# Antibody mutations at the surface of a DUF1902 protein

The surface covered by this antibody Fv combines a strand, helical segments and a connecting loop, with hydrophobic side chains lying beside acidic ones. It belongs to a DUF1902 domain-containing protein from Desulfurobacteriaceae. All structures and binding effects here are computed rather than measured.

Target: MNRVELYAKDGTLIAGWDVDREVCNEFSSLTNEEIVFEVVNLLIINLKEETGMDFTPNIIISELSRVIVCGREIELEGGNPAH

Starting design: VH: QVQLVQSGAEVKKPGSSVKVSCKASGGSLRLYAVSWVRQAPGQGLEWMGWIFIYNGKTNYAQKFQGRVIITADESSNTAYMELNSLKSEDTAVYYCAKGGDYYGSSPFLSLPNAMDIWGQGTMVTVSS VL: DIVLTQTPLSLPVSLGDQASISCRSSQSLLNSKGNNNLHWYLQKPGQSPKLLIYKASNRDSGVPDRFSGSGSGTDFTLKISRVEAEDLGVYFCSQFDPRTTGTFGAGTKLELK

Predicted structure:
Amino acid sequence: MNRVELYAKDGTLIAGWDVDREVCNEFSSLTNEEIVFEVVNLLIINLKEETGMDFTPNIIISELSRVIVCGREIELEGGNPAH
Amino acid sequence: QVQLVQSGAEVKKPGSSVKVSCKASGGSLRLYAVSWVRQAPGQGLEWMGWIFIYNGKTNYAQKFQGRVIITADESSNTAYMELNSLKSEDTAVYYCAKGGDYYGSSPFLSLPNAMDIWGQGTMVTVSS
Amino acid sequence: DIVLTQTPLSLPVSLGDQASISCRSSQSLLNSKGNNNLHWYLQKPGQSPKLLIYKASNRDSGVPDRFSGSGSGTDFTLKISRVEAEDLGVYFCSQFDPRTTGTFGAGTKLELK
């Protein structure tokens, strides 16, 4: 699935968007930490444009329980990706 | 399943102030805006302002500028609205409401600016 | 300030009727990403408002499919294909820009004839 999904600690889907297959292929060479950082930075850019908010990656990541990127599920323990 | 619970009803004299609390349970407000909206008896909804919990940034409706102070305590997951120099026309139910979750389409997100979870309301009566 | 004008202000219906409520904005609500920042709420008697439709046409979770939103730019419509008793109350359109301010329409009361 060519999609990004970000889940809060209570299981709520808080953000999601579609991506191109080429972007998914680029993610396949990245670590879980690199993927999470990349998708969270994309969210931060959008939040800045839409709301004027200046989030940092660590603030967003600290609220997440898991991220699904192109079918790859990444669980976050204490704000760090597992595996 | 965030729930917003507001402080209890208040009876105030003209010229005084009121501070209403809005505490969240079942989830963090940290990434969201909290809006304050009031409704006078038999009237429509009136937006007063909002706060982003994370950094305390606020915007106020021009009608309330200078009289309303919206604050938050991130550690207690609570937002507050204080309205000063109360008049009888400030008699209303005051609601807090959480901004919606973030949704988008490729390549960029488009945030919903809707209020998806509302508190139960706090009746504030201003009378002499 | 953006003004939202709802019509009608009162809409008497019989159960099973189709209902249509208009919201007109003094400025375009279509943003640069192609989204219309117009939302619909229902307030049932004695209750807090509840979100029905966000971004002009998207039903919130748990909202029956008899509710539909449409429109773009300045003209928006909420339709109820078959009014049920639980749909009675006051409908508000709203717009909010997190960088500036928000407004509500005056409301449309959906009530039995």
């Amino acid at each position: 699935m060519n999609r990004v999904e970000l889940y809060a600690k209570d299981g709520t889907l808080i953000a999601g968007w579609d991506v191109d297959r080429e972007v998914c292929n680029e993610f396949s060479s990245l670590t879980n930490e690199e993927i999470v950082f990349e998708v969270v930075n994309l969210l931060i850019i959008n939040l800045k444009e839409e709301t004027g908010m200046d989030f940092t990656p660590n603030i967003i990541i600290s609220e997440l329980s898991r991220v699904i990127v192109c079918g790859r599920e990444i669980e976050l323990e204490g704000g760090n990706p597992a595996h | 399943q965030v729930q917003l619970v507001q402080s209890g009803a208040e009876v105030k004299k003209p010229g005084s102030s009121v501070k209403v609390s809005c505490k969240a349970s079942g989830g963090s407000l940290r990434l969201y805006a909290v809006s304050w909206v009031r409704q006078a008896p038999g009237q429509g909804l009136e937006w007063m302002g909002w706060i982003f919990i994370y950094n305390g940034k606020t915007n106020y409706a021009q009608k309330f500028q200078g009289r309303v102070i919206i604050t938050a305590d991130e550690s207690s997951n609570t937002a507050y609205m204080e309205l000063n120099s109360l008049k009888s026309e400030d008699t209303a139910v005051y609601y807090c409401a959480k901004g919606g979750d973030y949704y988008g389409s490729s390549p960029f997100l488009s945030l919903p600016n809707a209020m998806d979870i509302w508190g139960q309301g706090t009746m504030v009566t201003v009378s002499s | 300030d953006i003004v939202l004008t709802q019509t009608p202000l009162s809409l008497p219906v019989s159960l099973g009727d189709q209902a249509s409520i208009s919201c007109r904005s003094s400025q375009s609500l279509l943003n640069s990403k192609g989204n219309n920042n117009l939302h619909w709420y229902l307030q049932k008697p004695g209750q807090s408002p509840k979100l029905l439709i966000y971004k002009a046409s998207n039903r919130d979770s748990g909202v029956p499919d008899r509710f539909s939103g449409s429109g773009s730019g300045t003209d928006f419509t909420l339709k109820i294909s078959r009014v049920e008793a639980e749909d009675l109350g006051v409908y508000f359109c709203s717009q909010f820009d997190p960088r500036t301010t928000g407004t509500f329409g005056a409301g449309t009361k959906l009530e039995l004839k």

Antibody residues are marked HC (heavy chain) or LC (light chain), and unmarked residues are the target's. Numbering runs sequentially along each chain. Each round mutates the running best, initially the starting design, and is compared with it.

## Round 1: HC D101P + HC P107G

In CDR-H3, HC D101 packs against I14, while HC P107 grazes W17. The pair is predicted to boost binding and becomes the running best. HC P101 covers L13 and I14, and HC G107 forms a backbone hydrogen bond with D18. Proline may suit the hydrophobic patch better than a carboxylate, while glycine supplies the backbone NH that proline lacks.

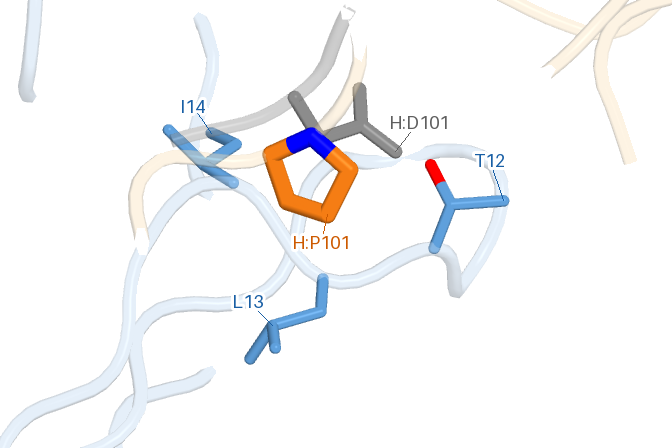
HC D101P near L13 and I14, with the old side chain gray, the new one orange and target residues blue. Each close-up shows one of several predicted models, with close polar atoms joined by dashes; the discussion ignores those that don't recur across predictions.

## Round 2: HC L31H + HC G104S

HC L31 in CDR-H1 contacts I14, F55, I60 and E63, and HC G104 in CDR-H3 pairs with the G16 backbone. The variant ranks far worse. Its pose is uncertain, but histidine may be too polar for this largely hydrophobic pocket, or serine may crowd the strand.

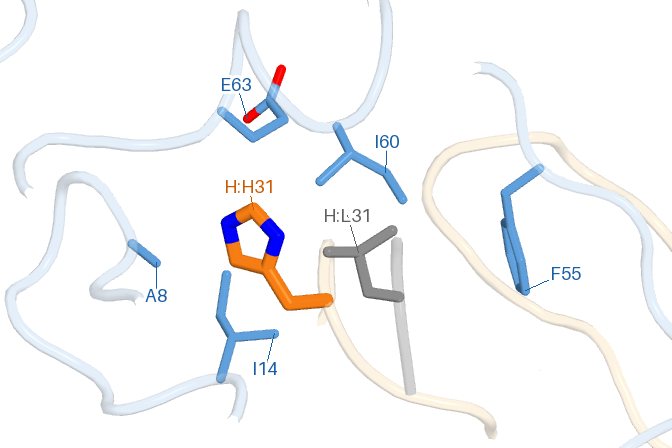
HC L31H with I14, F55, I60 and E63.

## Round 3: HC Y54I + HC S106I

HC Y54 in CDR-H2 rests on F55 and I59, and HC S106 in CDR-H3 brushes D18. By the score, the double mutant is inferior. It has no reliable pose, so losing the aromatic ring is only one possible cause.

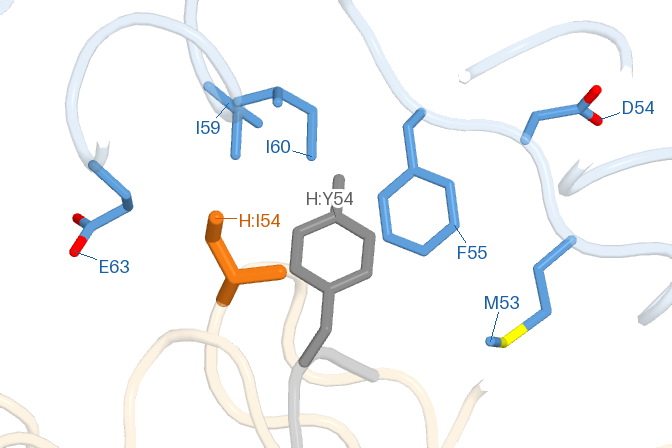
HC Y54I near F55 and I59.

## Round 4: HC L31W

HC L31, lodged among I14, F55, I60 and E63, becomes tryptophan. This is predicted to diminish binding. The indole loses F55, and hydrogen bonds from HC S28 to E63 and HC R30 to S62 disappear. The larger ring probably displaces CDR-H1.

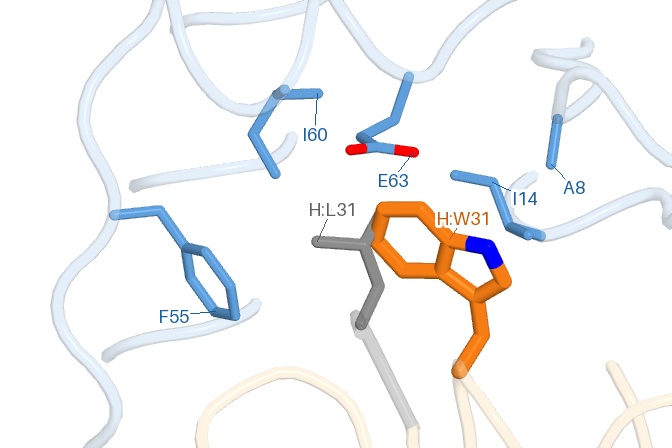
HC L31W among I14, F55, I60 and E63.

## Round 5: HC N55W + HC L111R

HC N55 in CDR-H2 lies against M53, and HC L111 in CDR-H3 against E50. The result is far inferior by the score. The model cannot place it confidently, and any benefit from putting arginine near a glutamate goes unseen. Either larger side chain might fit poorly.

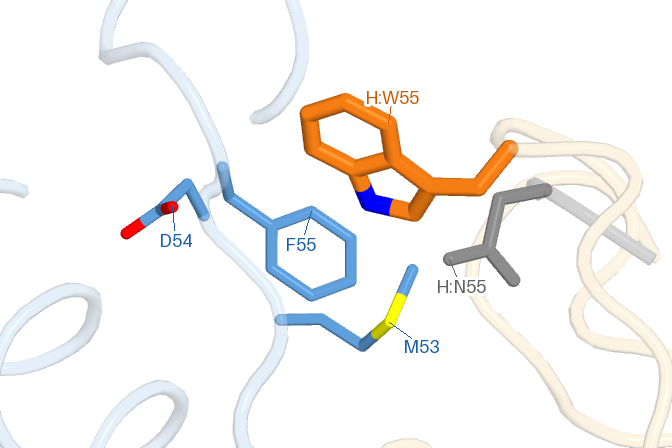
HC N55W beside M53, D54 and F55.

## Round 6: HC G27M + HC G107Y

HC G27 in CDR-H1 skims D10, while HC G107 bonds to the D18 backbone. Replacing both glycines ranks worse. No dependable pose emerges, though added bulk could restrict either loop.

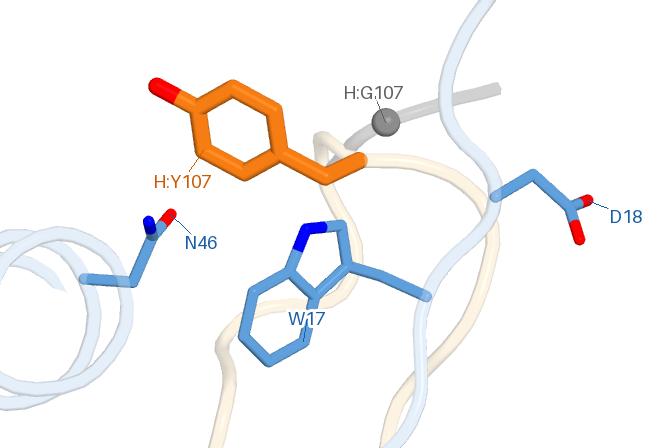
HC G107Y near W17, D18 and N46, overlaid on the earlier design's pose.

## Round 7: HC G107F + LC R99N

HC G107 pairs with D18, and LC R99 in CDR-L3 lightly touches E49 and E50. These mutations are predicted to diminish binding sharply. With the pose unresolved, the effect of the new ring cannot be separated from that of removing a positive charge near two glutamates.

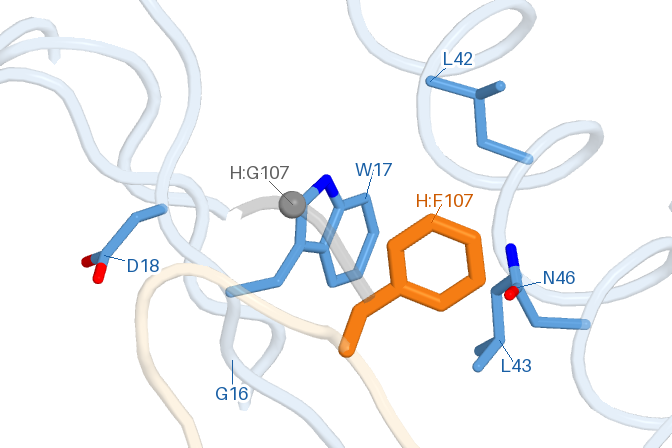
HC G107F near W17, D18 and L42, overlaid on the earlier design's pose.

## Round 8: HC Y32F + HC P112T

HC Y32 in CDR-H1 has marginal contact with L13 and I14, and HC P112 in CDR-H3 packs against T51. The pair is superior by the score and is carried forward. HC F32 settles on I14, while HC T112 makes no lasting contact. Dropping the hydroxyl may suit the hydrophobic patch, or removing proline may relax the loop.

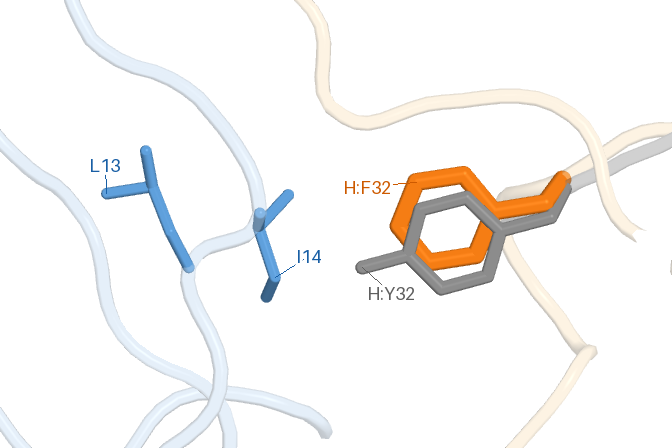
HC Y32F beside L13 and I14.

## Round 9: HC R30H + HC Y102W

HC R30 in CDR-H1 contacts I59 and forms a salt bridge with E63. HC Y102 in CDR-H3 bonds to the I14 and G16 backbone and touches A15 and L47. The variant ranks worse. Tryptophan keeps those contacts and adds L43, E50 and T51, but histidine loses I59 and trades the salt bridge for a hydrogen bond. The lost charge may outweigh the extra packing.

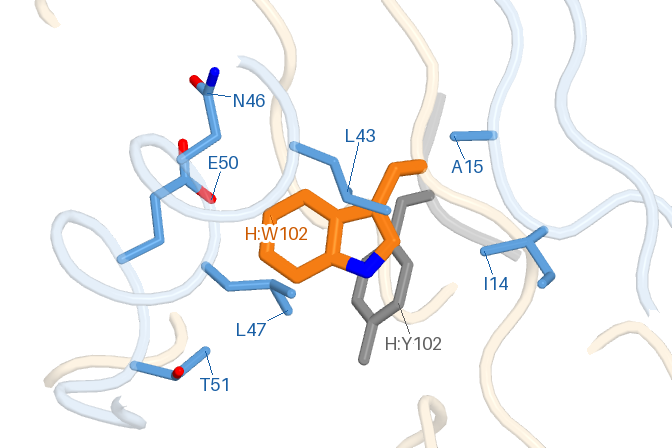
HC Y102W among I14, A15, L43, L47, E50 and T51.

## Round 10: HC G107F + HC L109A

HC G107 now only brushes D18, while HC L109 in CDR-H3 packs against W17, L43 and N46. Together the mutations are predicted to diminish binding. HC F107 makes backbone hydrogen bonds with W17 and D18 and reaches L42, so strand pairing does not require glycine here. Alanine retains only W17, suggesting that lost helix packing is the cost.

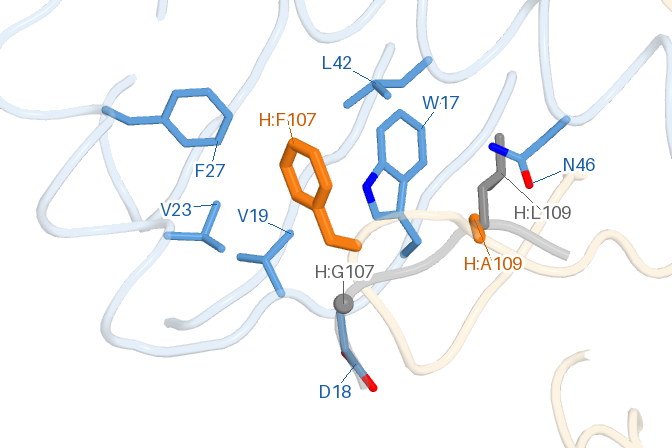
HC G107F + HC L109A near W17, D18, L42 and N46, with the old binder overlaid on the new pose.

## Round 11: HC F108Q

HC F108 in CDR-H3 makes only glancing contact with W17. Glutamine ranks better and joins the running best. It has no steady target contact, but neighboring HC L109 gains L42. The benefit may be indirect, with a polar residue letting the loop seat differently.

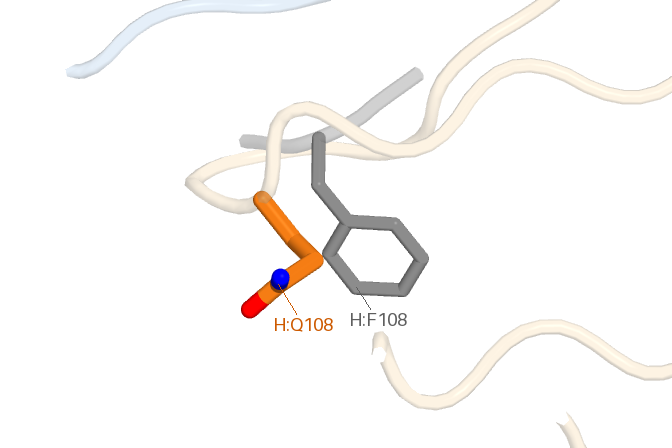
HC F108Q, with no target residue close enough to draw.

## Round 12: HC L111I + LC P98F

HC L111 now rests on N46, and LC P98 in CDR-L3 grazes E50. This combination is predicted to boost binding and is kept. HC I111 spans N46, L47 and E50, and LC F98 packs against T51. LC R99 gains a salt bridge with E50, and the HC G107 bond to D18 returns. Fuller coverage of the helix plausibly explains the gain.

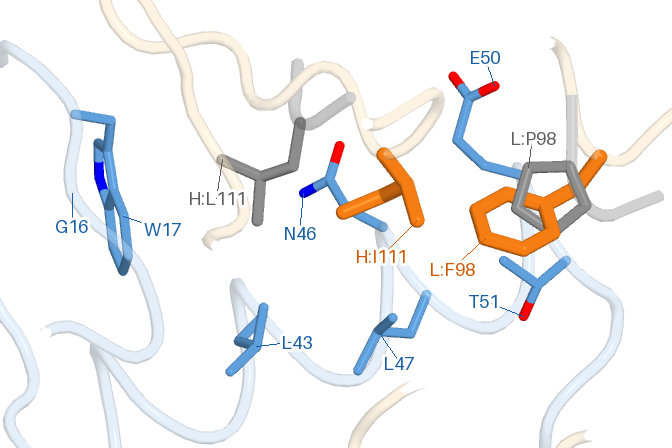
HC L111I + LC P98F near N46, L47, E50 and T51.

## Round 13: HC Y103D + LC T100S

HC Y103 in CDR-H3 lightly touches L13 and G16, while LC T100 in CDR-L3 has no stable contact. The score rates the pair inferior. Aspartate forms a salt bridge with R3 and serine stays off the target, while HC I111 loses N46. The new charge pair may not compensate for the missing ring.

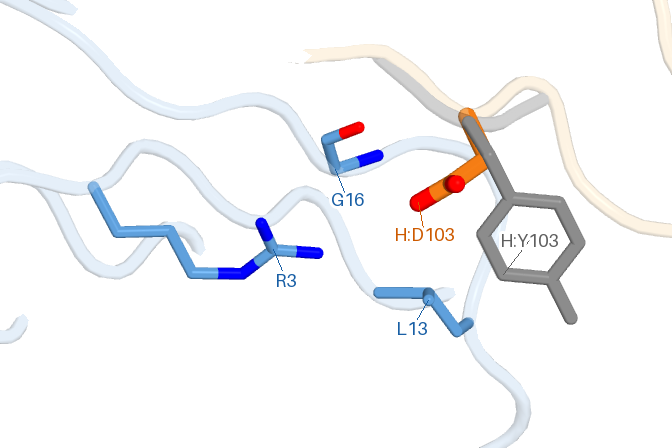
HC Y103D with R3, L13 and G16.

## Round 14: HC Y103D + HC S106R

HC Y103 borders L13 and G16, and HC S106 borders D18. This variant ranks worse. The R3 salt bridge forms again, but HC R106 makes a backbone hydrogen bond to D18 rather than a salt bridge. The shared aspartate is a plausible liability, though it is never tested alone.

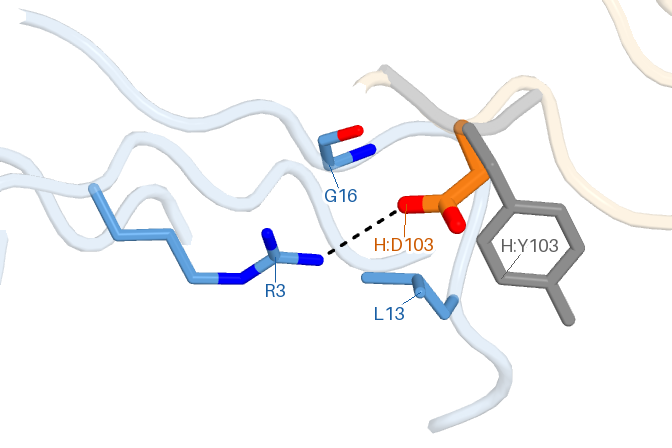
HC Y103D near R3, L13 and G16.

## Round 15: HC S106T + HC L109A

HC S106 skims D18, and HC L109 lies on W17, L43 and N46. The mutations are predicted to diminish binding. Threonine packs against D18 and V19, while alanine keeps W17 and N46 but loses L43. As in round 10, the shorter side chain probably leaves this groove underfilled.

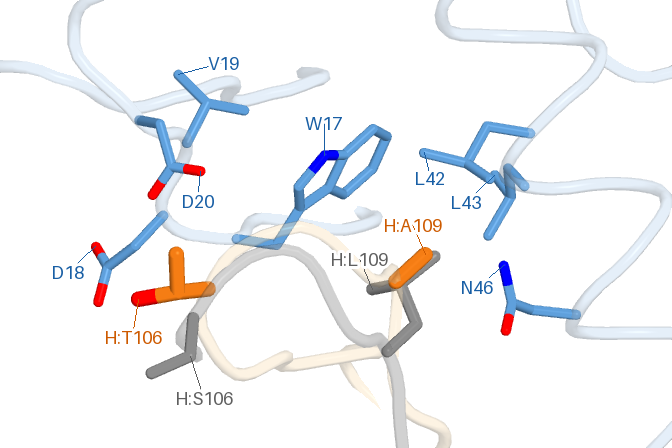
HC L109A + HC S106T near W17, D18, V19, L43 and N46.

## Round 16: LC T100S

LC T100, which has no persistent target contact, changes alone. The variant ranks about the same, and the running best stands. Serine likewise stays off the target, which points to HC Y103D as the cost in round 13. The LC R99 salt bridge with E50 disappears here, as in rounds 13 to 15, so its loss alone is unlikely to explain those declines.

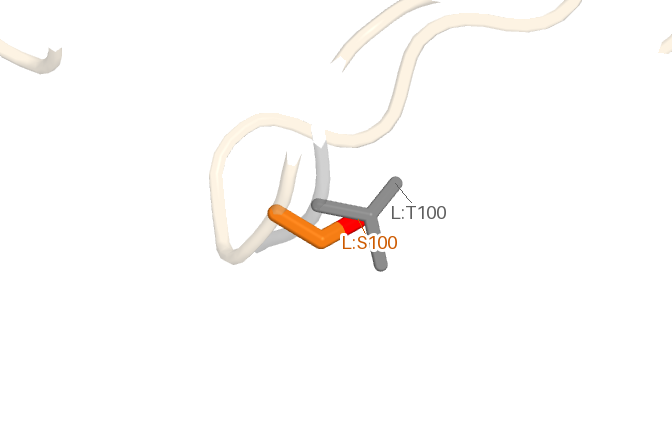
LC T100S, with no target residue within drawing range.

## Round 17: HC L109N + HC I111M

HC L109 covers W17, L43 and N46, and HC I111 covers N46, L47 and E50. By the score, the pair is far inferior. Neither replacement holds a steady contact, and HC Y102 loses L47. A polar amide and a flexible methionine apparently fail to anchor CDR-H3 on the helix.

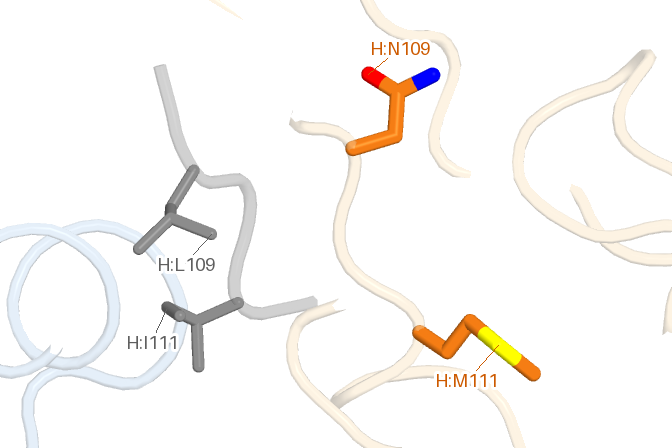
HC I111M + HC L109N, with the old binder overlaid on the new pose and no target residue near enough to show.

## Round 18: HC G26K + HC F52L

HC G26 in CDR-H1 grazes D10, and HC F52 in CDR-H2 packs against T51 and M53. The variant ranks far worse. Lysine still only brushes D10, while leucine exchanges T51 for F55. HC N55 and HC K57 both lose M53, suggesting that the phenyl ring helps seat CDR-H2, although the lysine may also contribute.

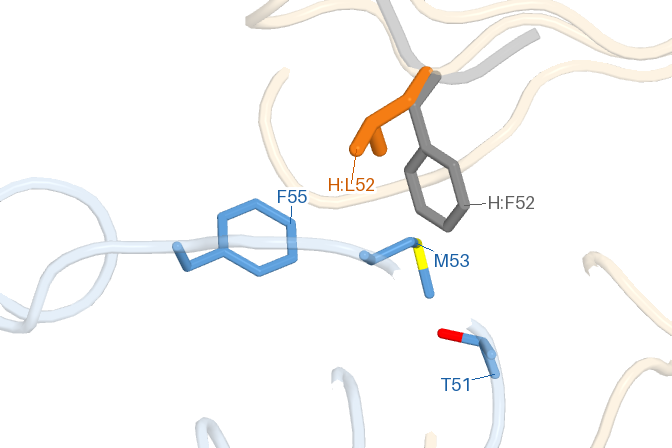
HC F52L with T51, M53 and F55.

## What the target wants from a binder

The best design comes from round 12 and ranks far better than the start, with a confidently predicted interface. It carries HC Y32F + HC D101P + HC P107G + HC F108Q + HC L111I + HC P112T + LC P98F.

Final design: VH: QVQLVQSGAEVKKPGSSVKVSCKASGGSLRLFAVSWVRQAPGQGLEWMGWIFIYNGKTNYAQKFQGRVIITADESSNTAYMELNSLKSEDTAVYYCAKGGPYYGSSGQLSITNAMDIWGQGTMVTVSS VL: DIVLTQTPLSLPVSLGDQASISCRSSQSLLNSKGNNNLHWYLQKPGQSPKLLIYKASNRDSGVPDRFSGSGSGTDFTLKISRVEAEDLGVYFCSQFDFRTTGTFGAGTKLELK

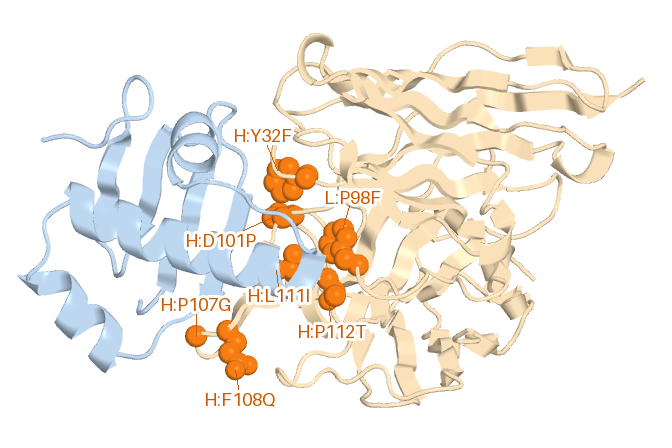
The final complex, with the target pale blue, the binder pale orange and mutated side chains as orange spheres.

The predictions favor a CDR-H3 that pairs with the target strand at I14, G16 and D18 through the backbones of HC Y102, HC G104 and HC G107. They favor branched hydrophobic side chains at HC L109 and HC I111 against W17 and the L43 to E50 helix, and leucine at HC L31 among I14, F55 and I60. Nonpolar HC F32 and HC P101 cover L13 and I14, while aromatic HC F52, HC Y54 and LC F98 cover the stretch from T51 to F55. At the acidic rim, HC R30 meets E63 and LC K33 meets E49 and E50. HC Q108 can be polar.

The predictions disfavor tryptophan in place of HC L31, small or polar replacements for HC L109, and aspartate in place of HC Y103. Most of these preferences are inferred from paired mutations, and extra contacts or a new salt bridge do not by themselves ensure a better rank.